# Changing a minibinder against the acid stress chaperone HdeA

The target is the acid stress chaperone HdeA from Rhodospirillales.

Target sequence: MSKSIVTRLAAAALVTGSVLGTAGLAAAQDMNAMYSQYHQAIRAAEVCRDMKLDPATWSKVSTYIDQKINYEIPAGQRLTLIEAAKTDTRVLVEKKGCDSEDVGALLGLYDSELASL

Starting binder: QSSSELALEMREIAREIKSFFRKLKESEDDEEMRFYIKKELKSLIKEARRLAEENKDVKDAQKILDDFIEEAKKFAKEQGLEDIFDAIESN

Structure prediction before any mutation:
Amino acid sequence: MSKSIVTRLAAAALVTGSVLGTAGLAAAQDMNAMYSQYHQAIRAAEVCRDMKLDPATWSKVSTYIDQKINYEIPAGQRLTLIEAAKTDTRVLVEKKGCDSEDVGALLGLYDSELASL
Amino acid sequence: QSSSELALEMREIAREIKSFFRKLKESEDDEEMRFYIKKELKSLIKEARRLAEENKDVKDAQKILDDFIEEAKKFAKEQGLEDIFDAIESN
Repeated sequence: MSKSIVTRLAAAALVTGSVLGTAGLAAAQDMNAMYSQYHQAIRAAEVCRDMKLDPATWSKVSTYIDQKINYEIPAGQRLTLIEAAKTDTRVLVEKKGCDSEDVGALLGLYDSELASL
Repeated sequence: QSSSELALEMREIAREIKSFFRKLKESEDDEEMRFYIKKELKSLIKEARRLAEENKDVKDAQKILDDFIEEAKKFAKEQGLEDIFDAIESN
């Protein structure tokens, strides 16, 4: 029926495994985690490399990420995930530093998928 | 699908748009966050238009959409963001 749903109202935690050959239906929870991880990668690059992306790059990066999640995360939830990703990454960098393995994985994701957009 | 159900769905979208305009006003110093908020506002307006088109046979569907647009624009004006709303809607 309607796609004005309301996913915002269904605050599902993620987790779940994909099942069955529903490859075209990747679980929404996996998409939330993927969306968050991309935005954590961007924030890590901004903080650890003193980078500032310009509007043209924001547009390319956001389009790439939206295509990866097949445009299936509702607008309200996307903003919540972006805000959380910025905070979580700042805390992670403050606690473990830019040379840590966790931050390094985020920077690696940025370099491999986002830096050349 | 009834006109009251359509109006209810539009009210939900309008509520979210109002929340995003408030976030936009609160993000004056965060150019990146403002970019994402504007992008999502555009997506919500497109969703409202798609919803009205999918329900064009519902009584008063066009009026319900028109009322939604006017309500959102009035709220944006109250926040000092009418120019941003106009730019998003015209797209």

All structures here, and all verdicts on whether a change helps, harms or maintains binding, are computed rather than measured.

## Candidate 1: F20→L/E32→Q

F20→L/E32→Q is predicted to impair binding severely relative to the starting design, the first parent. There, binder F20 on helix 1 covers target A75, G76 and L79, while E32 on helix 2 rests against target W58. The candidate cannot be placed reliably. Leucine may cover too little surface, but either change could be responsible.

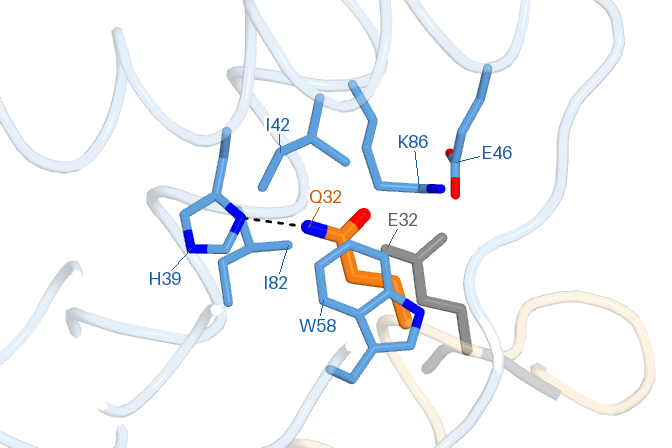
E32→Q near target E46 and W58, with the old side chain gray, the new one orange and target residues blue. Each close-up shows one of several predicted models, with close polar atoms joined by dashes; the text counts only contacts that most of the models share.

## Candidate 2: E9→M/L44→S

With E9→M/L44→S, predicted binding is essentially unchanged, and the parent stays. Position 9 on helix 1 has no lasting contact as either residue. On helix 2, serine gives up L44's contact with target A75, which suggests that this hydrophobic contact contributes little.

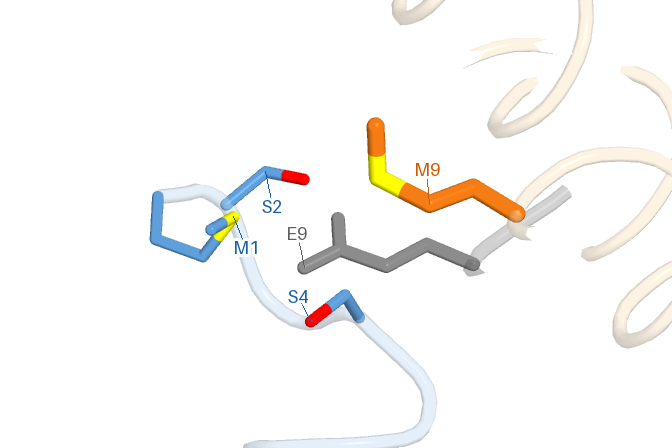
E9→M with target M1, S2 and S4.

## Candidate 3: Q1→L/F35→Y/I37→F

Q1→L/F35→Y/I37→F is predicted to destabilize the complex greatly, leaving no trustworthy arrangement. The binder's terminal Q1 has no stable partner, but on helix 2, F35 meets target W58 and S59, and I37 meets target L79. Both helix replacements add bulk, possibly more than these sites accommodate.

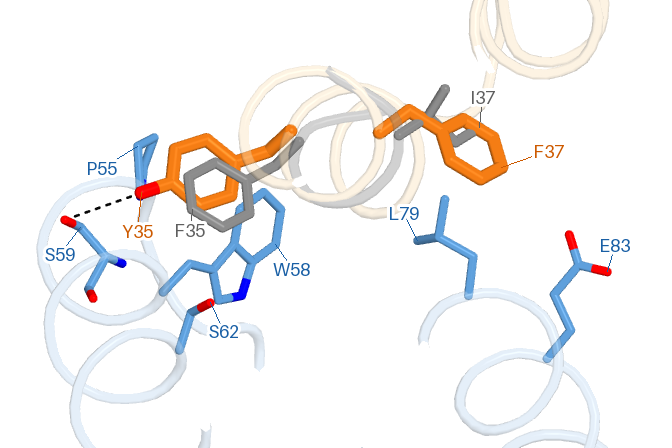
F35→Y/I37→F with target W58, S59 and L79.

## Candidate 4: E32→D/E40→K/L44→A

Predicted binding is reduced by E32→D/E40→K/L44→A, all on helix 2, and the binder sits differently. Binder E40 pairs with target R78 and touches A75 and L79; lysine trades all this for a salt bridge to target D66, plausibly because R78 repels it. Binder D32 keeps target W58 and gains a bridge to K52, while binder A44 loses target A75.

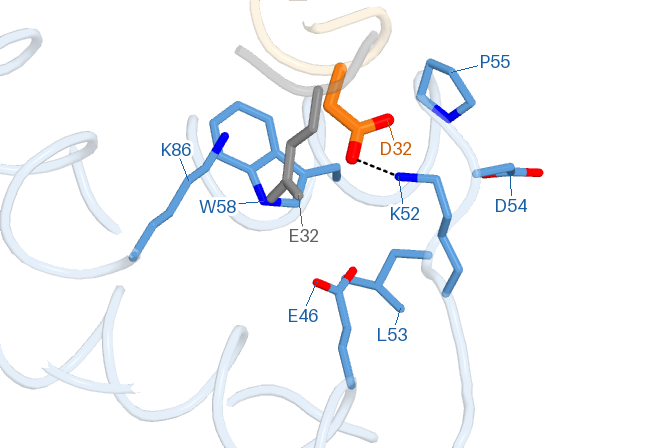
E32→D with target E46, K52 and W58.

## Candidate 5: F20→R/E32→I

F20→R/E32→I sharply reduces predicted binding, and no dependable complex emerges. Arginine brings charge where binder F20 covers a nonpolar patch. Isoleucine removes the binder's negative charge near target E46, yet any relief from repulsion fails to rescue the pair.

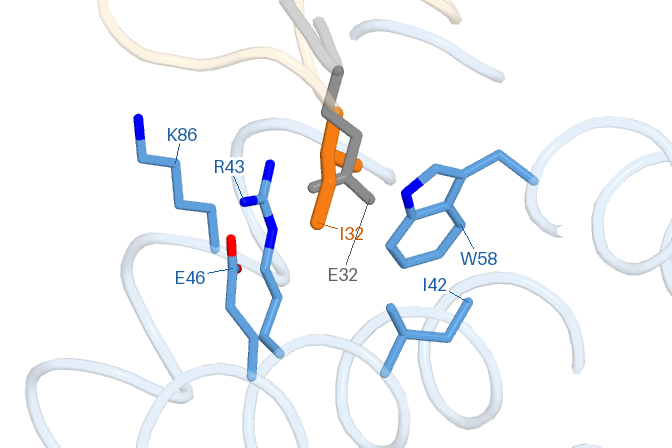
E32→I with target R43, E46 and W58.

## Candidate 6: E40→D/R50→K

E40→D/R50→K is predicted to impair binding greatly. Both helix 2 changes preserve charge, yet the binder's placement becomes uncertain. Since R50 has no lasting target contact, the likelier cause is that aspartate is too short to reproduce E40's contacts with target A75, R78 and L79.

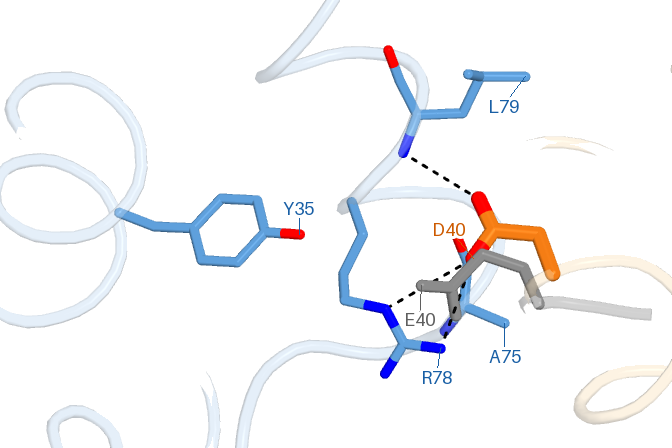
E40→D with target A75, R78 and L79.

## Candidate 7: D30→H/E31→Q/F35→Y

Predicted binding falls steeply with D30→H/E31→Q/F35→Y, and the new contacts cannot be assigned. In the parent, loop residue D30 forms a salt bridge with target K86, while binder E31 and F35 lie against target W58. Losing the charge pair or adding a hydroxyl to the ring could each be costly.

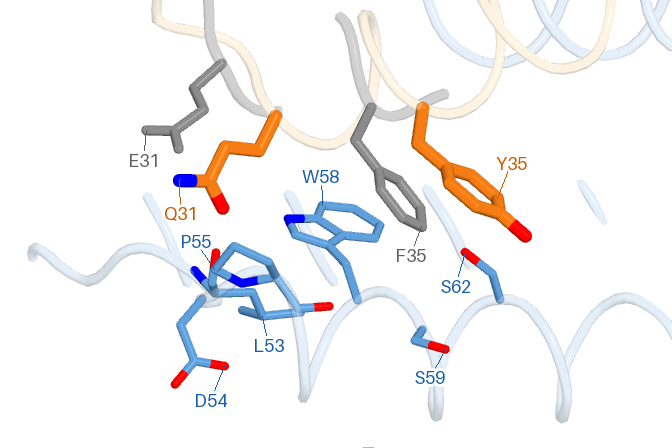
E31→Q/F35→Y with target P55, W58 and S59.

## Candidate 8: E26→A/E40→L

E26→A/E40→L is predicted to improve binding and becomes the parent. Position 26 on helix 1 has no stable contact before or after. Binder L40 loses the salt bridge but still nestles among target A75, R78 and L79. Elsewhere, binder K23 gains contact with target L79, and binder Y36 and K39 gain a contact and a hydrogen bond, respectively, with target S62.

Arginine's long carbon stem can form part of a hydrophobic site, so leucine may suit this spot better than a charge partner does. Neither change is tested alone, however.

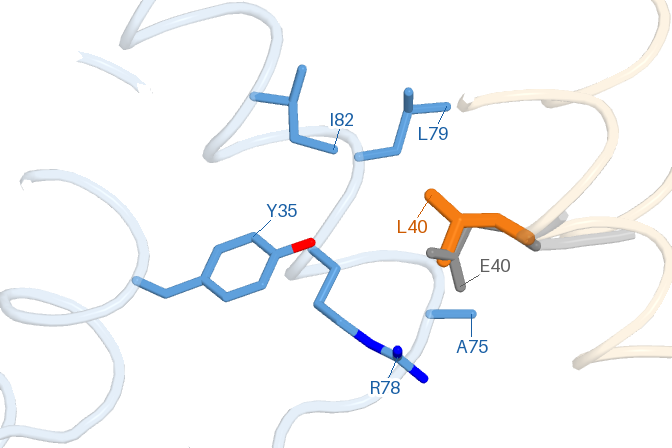
E40→L with target A75, R78 and L79.

## Candidate 9: E32→R/L40→P

E32→R/L40→P is predicted to destabilize the complex severely, with no reliable placement. Proline probably distorts helix 2 while removing leucine's contacts. Arginine might complement target E46, but it forfeits the salt bridge that E32 makes with target R43 in this parent.

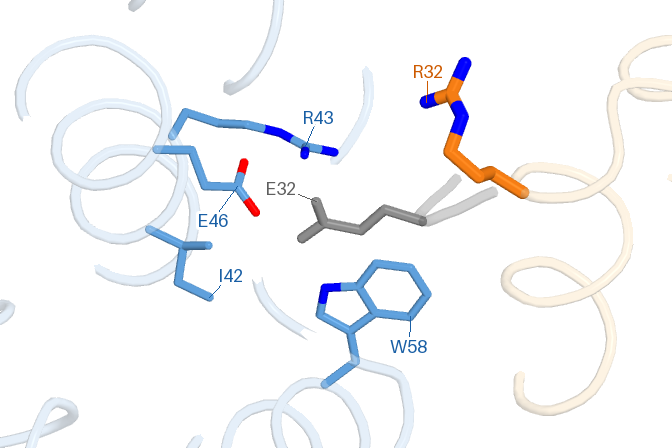
E32→R, overlaid on the parent's pose, with target R43, E46 and W58.

## Candidate 10: E16→L/S43→A

Predicted binding is improved by E16→L/S43→A, and both changes carry forward. Position 16 on helix 1 only grazes target G76 either way, and position 43 on helix 2 loses a faint contact with target R78. These contacts do not explain the gain. Leucine and alanine both favor helices, so they may steady the binder itself.

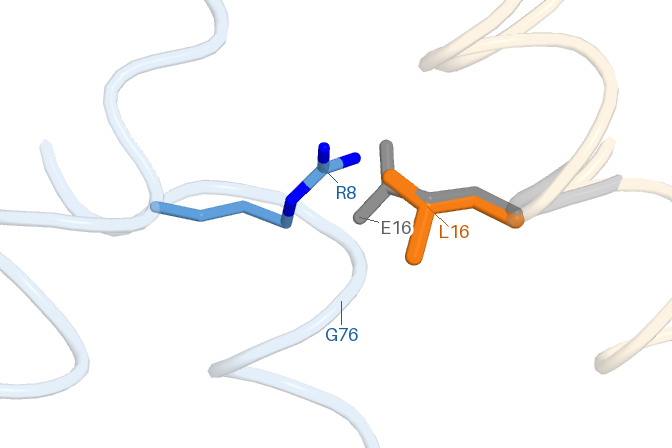
E16→L with target R8 and G76, the old binder overlaid on the new pose.

## Candidate 11: E9→M/L40→I

E9→M/L40→I greatly reduces predicted binding and leaves the complex ill-defined. E9→M appears tolerated in candidate 2, which points toward position 40. Isoleucine matches leucine's size but branches nearer the backbone, so the site at target A75, R78 and L79 seems to select for shape as well as hydrophobicity.

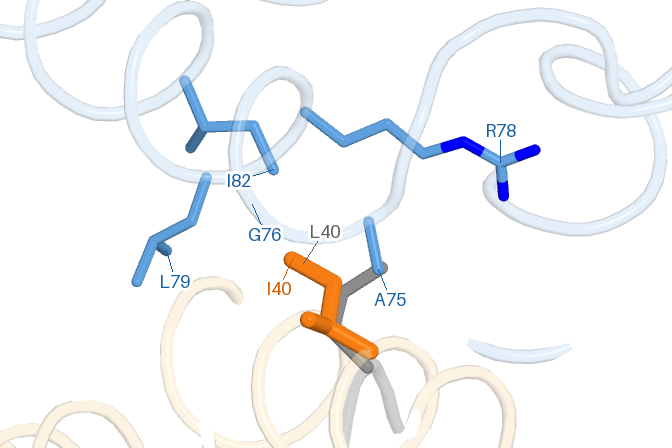
L40→I with target A75, R78 and L79.

## Candidate 12: K23→F/E32→V/K39→T

K23→F/E32→V/K39→T is predicted to impair binding heavily, and no credible arrangement remains. In the parent, K23 on helix 1 pairs with target E83, and K39 on helix 2 with target D66. Neither replacement can form a salt bridge, and valine also shortens the side chain facing target W58. Their individual costs cannot be separated.

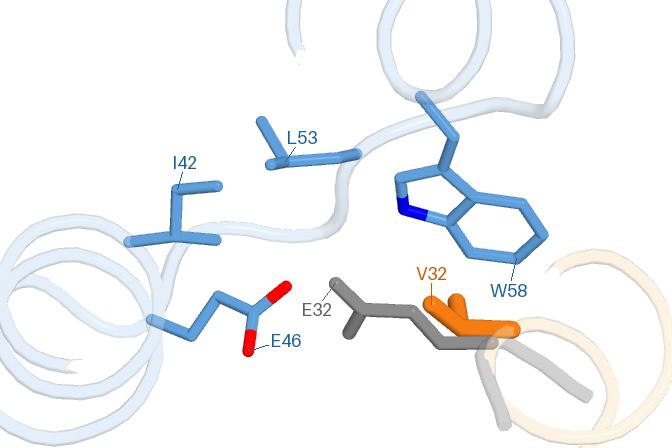
E32→V, overlaid on the parent's pose, with target E46 and W58.

## Candidate 13: D30→E/F35→L

With D30→E/F35→L, predicted binding is much reduced and the binder's position is unresolved. Glutamate keeps the charge facing target K86 but alters its reach. Leucine removes the aromatic ring beside target W58 and S59. One or both sites may need precise geometry.

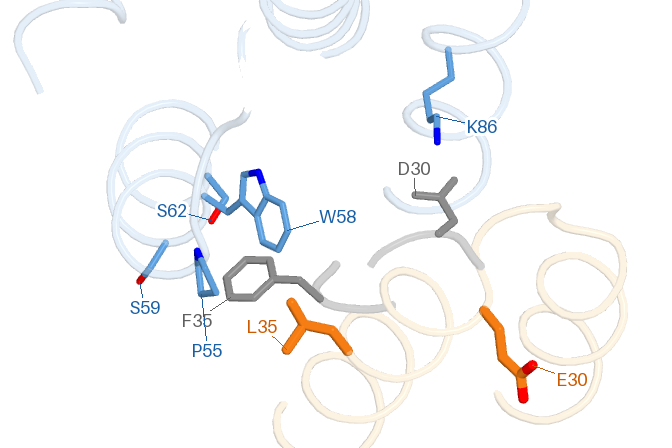
D30→E/F35→L, overlaid on the parent's pose, with target W58, S59 and K86.

## Candidate 14: K39→Y/D83→K

K39→Y/D83→K leaves predicted binding about level, so the parent is retained. Binder Y39 still touches target S62, though without the hydrogen bond, and replaces the salt bridge to target D66 with a hydrogen bond. A neutral donor may therefore suffice here. Binder position 83, on helix 4, has no lasting contact in either form.

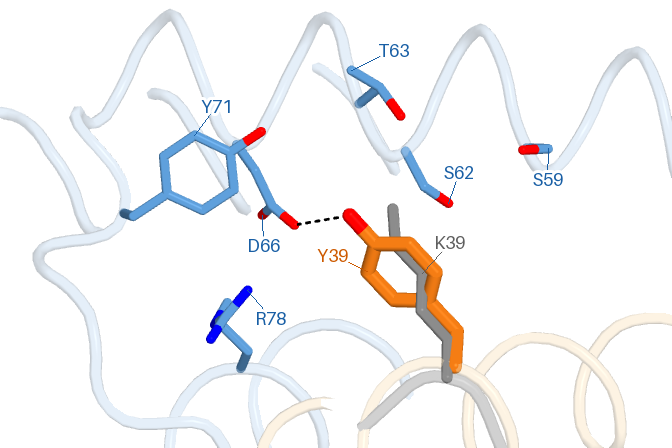
K39→Y with target S62, D66 and R78.

## Candidate 15: I13→K/I64→M/F68→L

I13→K/I64→M/F68→L is predicted to stabilize the complex and becomes the parent. Neither position 13 on helix 1 nor positions 64 and 68 on helix 3 steadily touch the target, before or after. Binder E47 gains a hydrogen bond to the backbone of target A75, while binder M33 loses target E83 and binder K39 loses its hydrogen bond to target S62. The benefit is presumably indirect, perhaps from a shift in how the helices settle together.

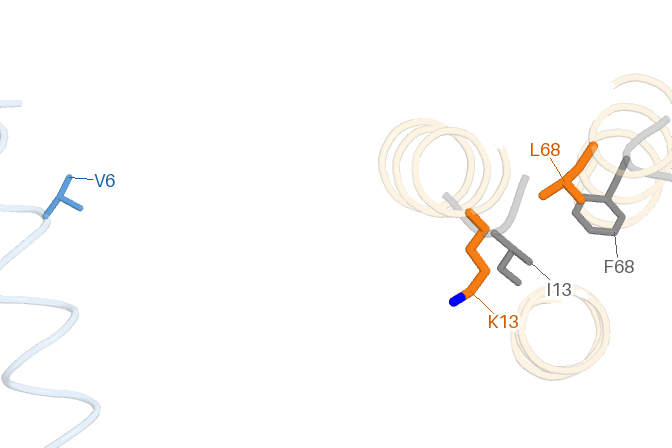
I13→K/F68→L with target V6.

## Candidate 16: M33→F/Y36→L

Predicted binding drops sharply with M33→F/Y36→L, both on helix 2. Position 33 moves from target I82 and K86 to L79 and E83. Position 36 keeps target I82 but exchanges H39 for W58. Binder E31 loses target W58, while binder E32 gains target K52 and L53, and binder K39 regains its hydrogen bond to target S62. The new contacts apparently cannot replace the fit of flexible methionine and aromatic tyrosine.

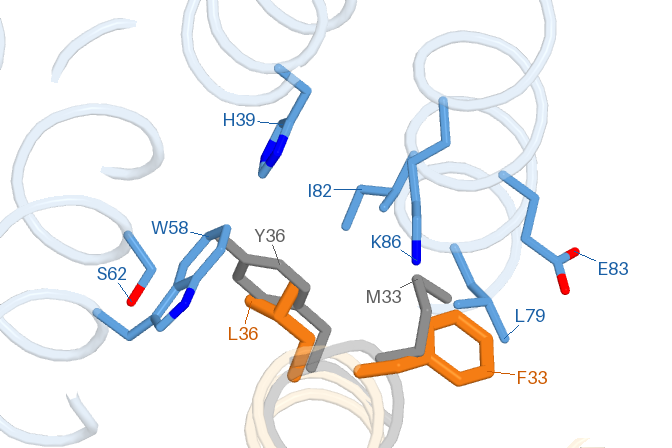
M33→F/Y36→L with target H39, W58, L79 and I82.

## Candidate 17: F20→P/D30→L/L40→M

F20→P/D30→L/L40→M is predicted to impair binding drastically, and the model settles on no clear complex. Proline removes the ring covering target G76 and L79 and may kink helix 1. Binder L30 cannot pair with target K86, and M40 reshapes the contact with target A75, R78 and L79. Any of these could contribute.

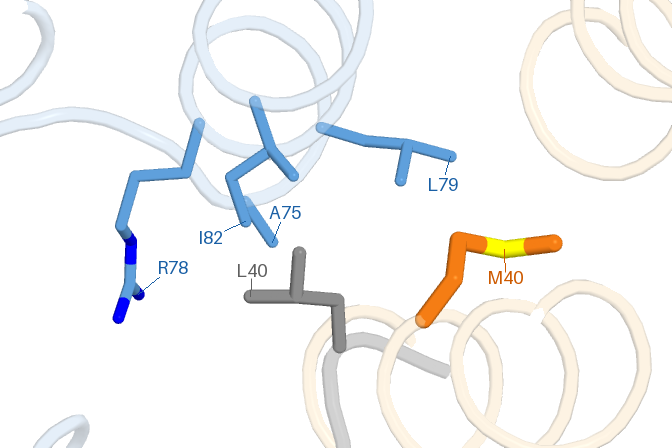
L40→M, overlaid on the parent's pose, with target A75, R78 and L79.

## Candidate 18: D30→L/A43→F

D30→L/A43→F is predicted to destabilize the complex strongly, leaving its geometry uncertain. The loop again loses its charge opposite target K86. Binder A43 only brushes target A75 and R78, but a much larger phenylalanine might collide with them.

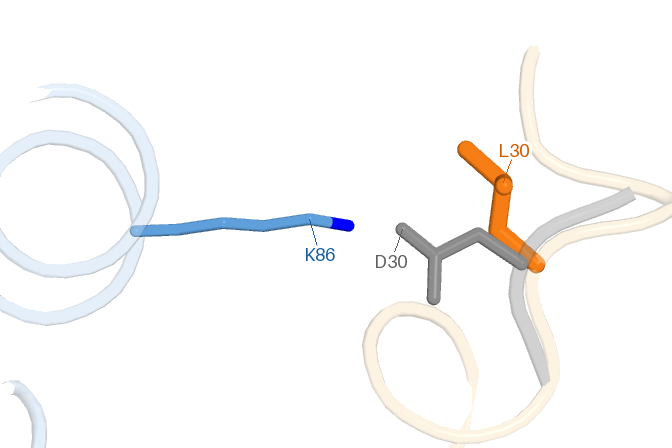
D30→L, overlaid on the parent's pose, with target K86.

## Candidate 19: K23→M/L40→Y/L44→Q

Predicted binding is greatly reduced by K23→M/L40→Y/L44→Q, and no convincing placement is found. Methionine cannot keep the bridge to target E83, and tyrosine may overfill the site that binder L40 occupies. Glutamine beside target A75 is a weaker suspect, since candidate 2 tolerates a polar residue there.

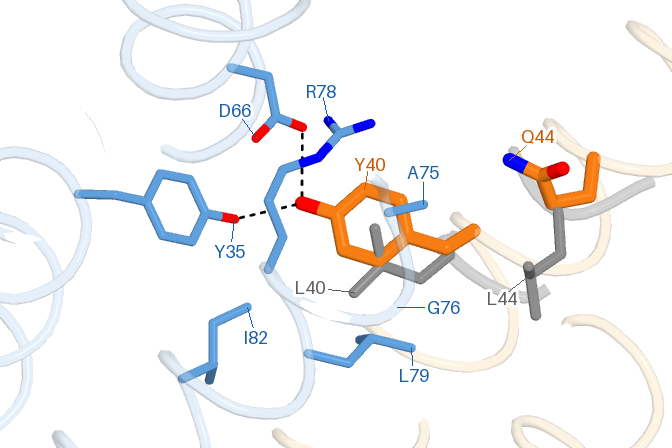
L40→Y/L44→Q with target A75, R78 and L79.

## The resulting design and what HdeA wants

Candidate 15 is the best design overall. It carries E26→A/E40→L, E16→L/S43→A and I13→K/I64→M/F68→L, has a confidently modelled interface, and is predicted to bind far better than the start.

Final binder: QSSSELALEMREKARLIKSFFRKLKASEDDEEMRFYIKKLLKALIKEARRLAEENKDVKDAQKMLDDLIEEAKKFAKEQGLEDIFDAIESN

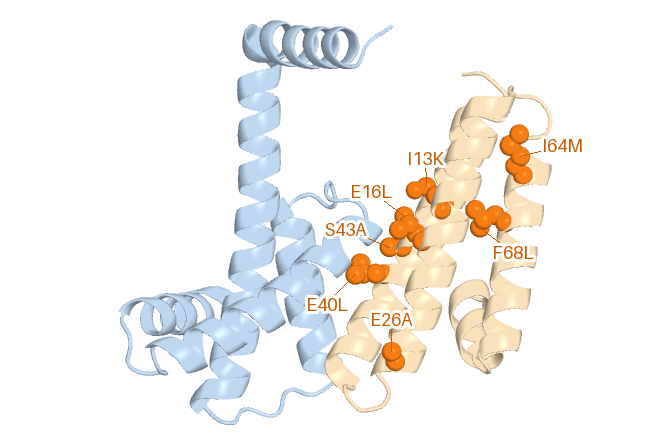
The final complex, with the target pale blue, the binder pale orange and side chains that differ from the start as orange spheres.

The predictions favor an interface built around binder helix 2. They favor leucine at position 40 against target A75, R78 and L79, phenylalanine at 35 against target W58 and S59, and methionine at 33 with tyrosine at 36 around target I82. Binder F20 and I37 add nonpolar cover for target L79.

Around this core, the favored designs keep aspartate at 30 for target K86, lysine at 23 for target E83, and a side chain at 39 that can bond with target D66. Binder position 44 appears more forgiving, and changes outside the interface are worth exploring.

The predictions argue against prolines in the contacting helices, removing the charges at binder positions 23 and 30, and adding bulk at 37, 40 or 43. Even conservative swaps at 30, 35 and 40 accompany large predicted losses. Because the changes come in groups, these preferences are inferences, but together they suggest that HdeA rewards a close match in side-chain shape as well as chemistry.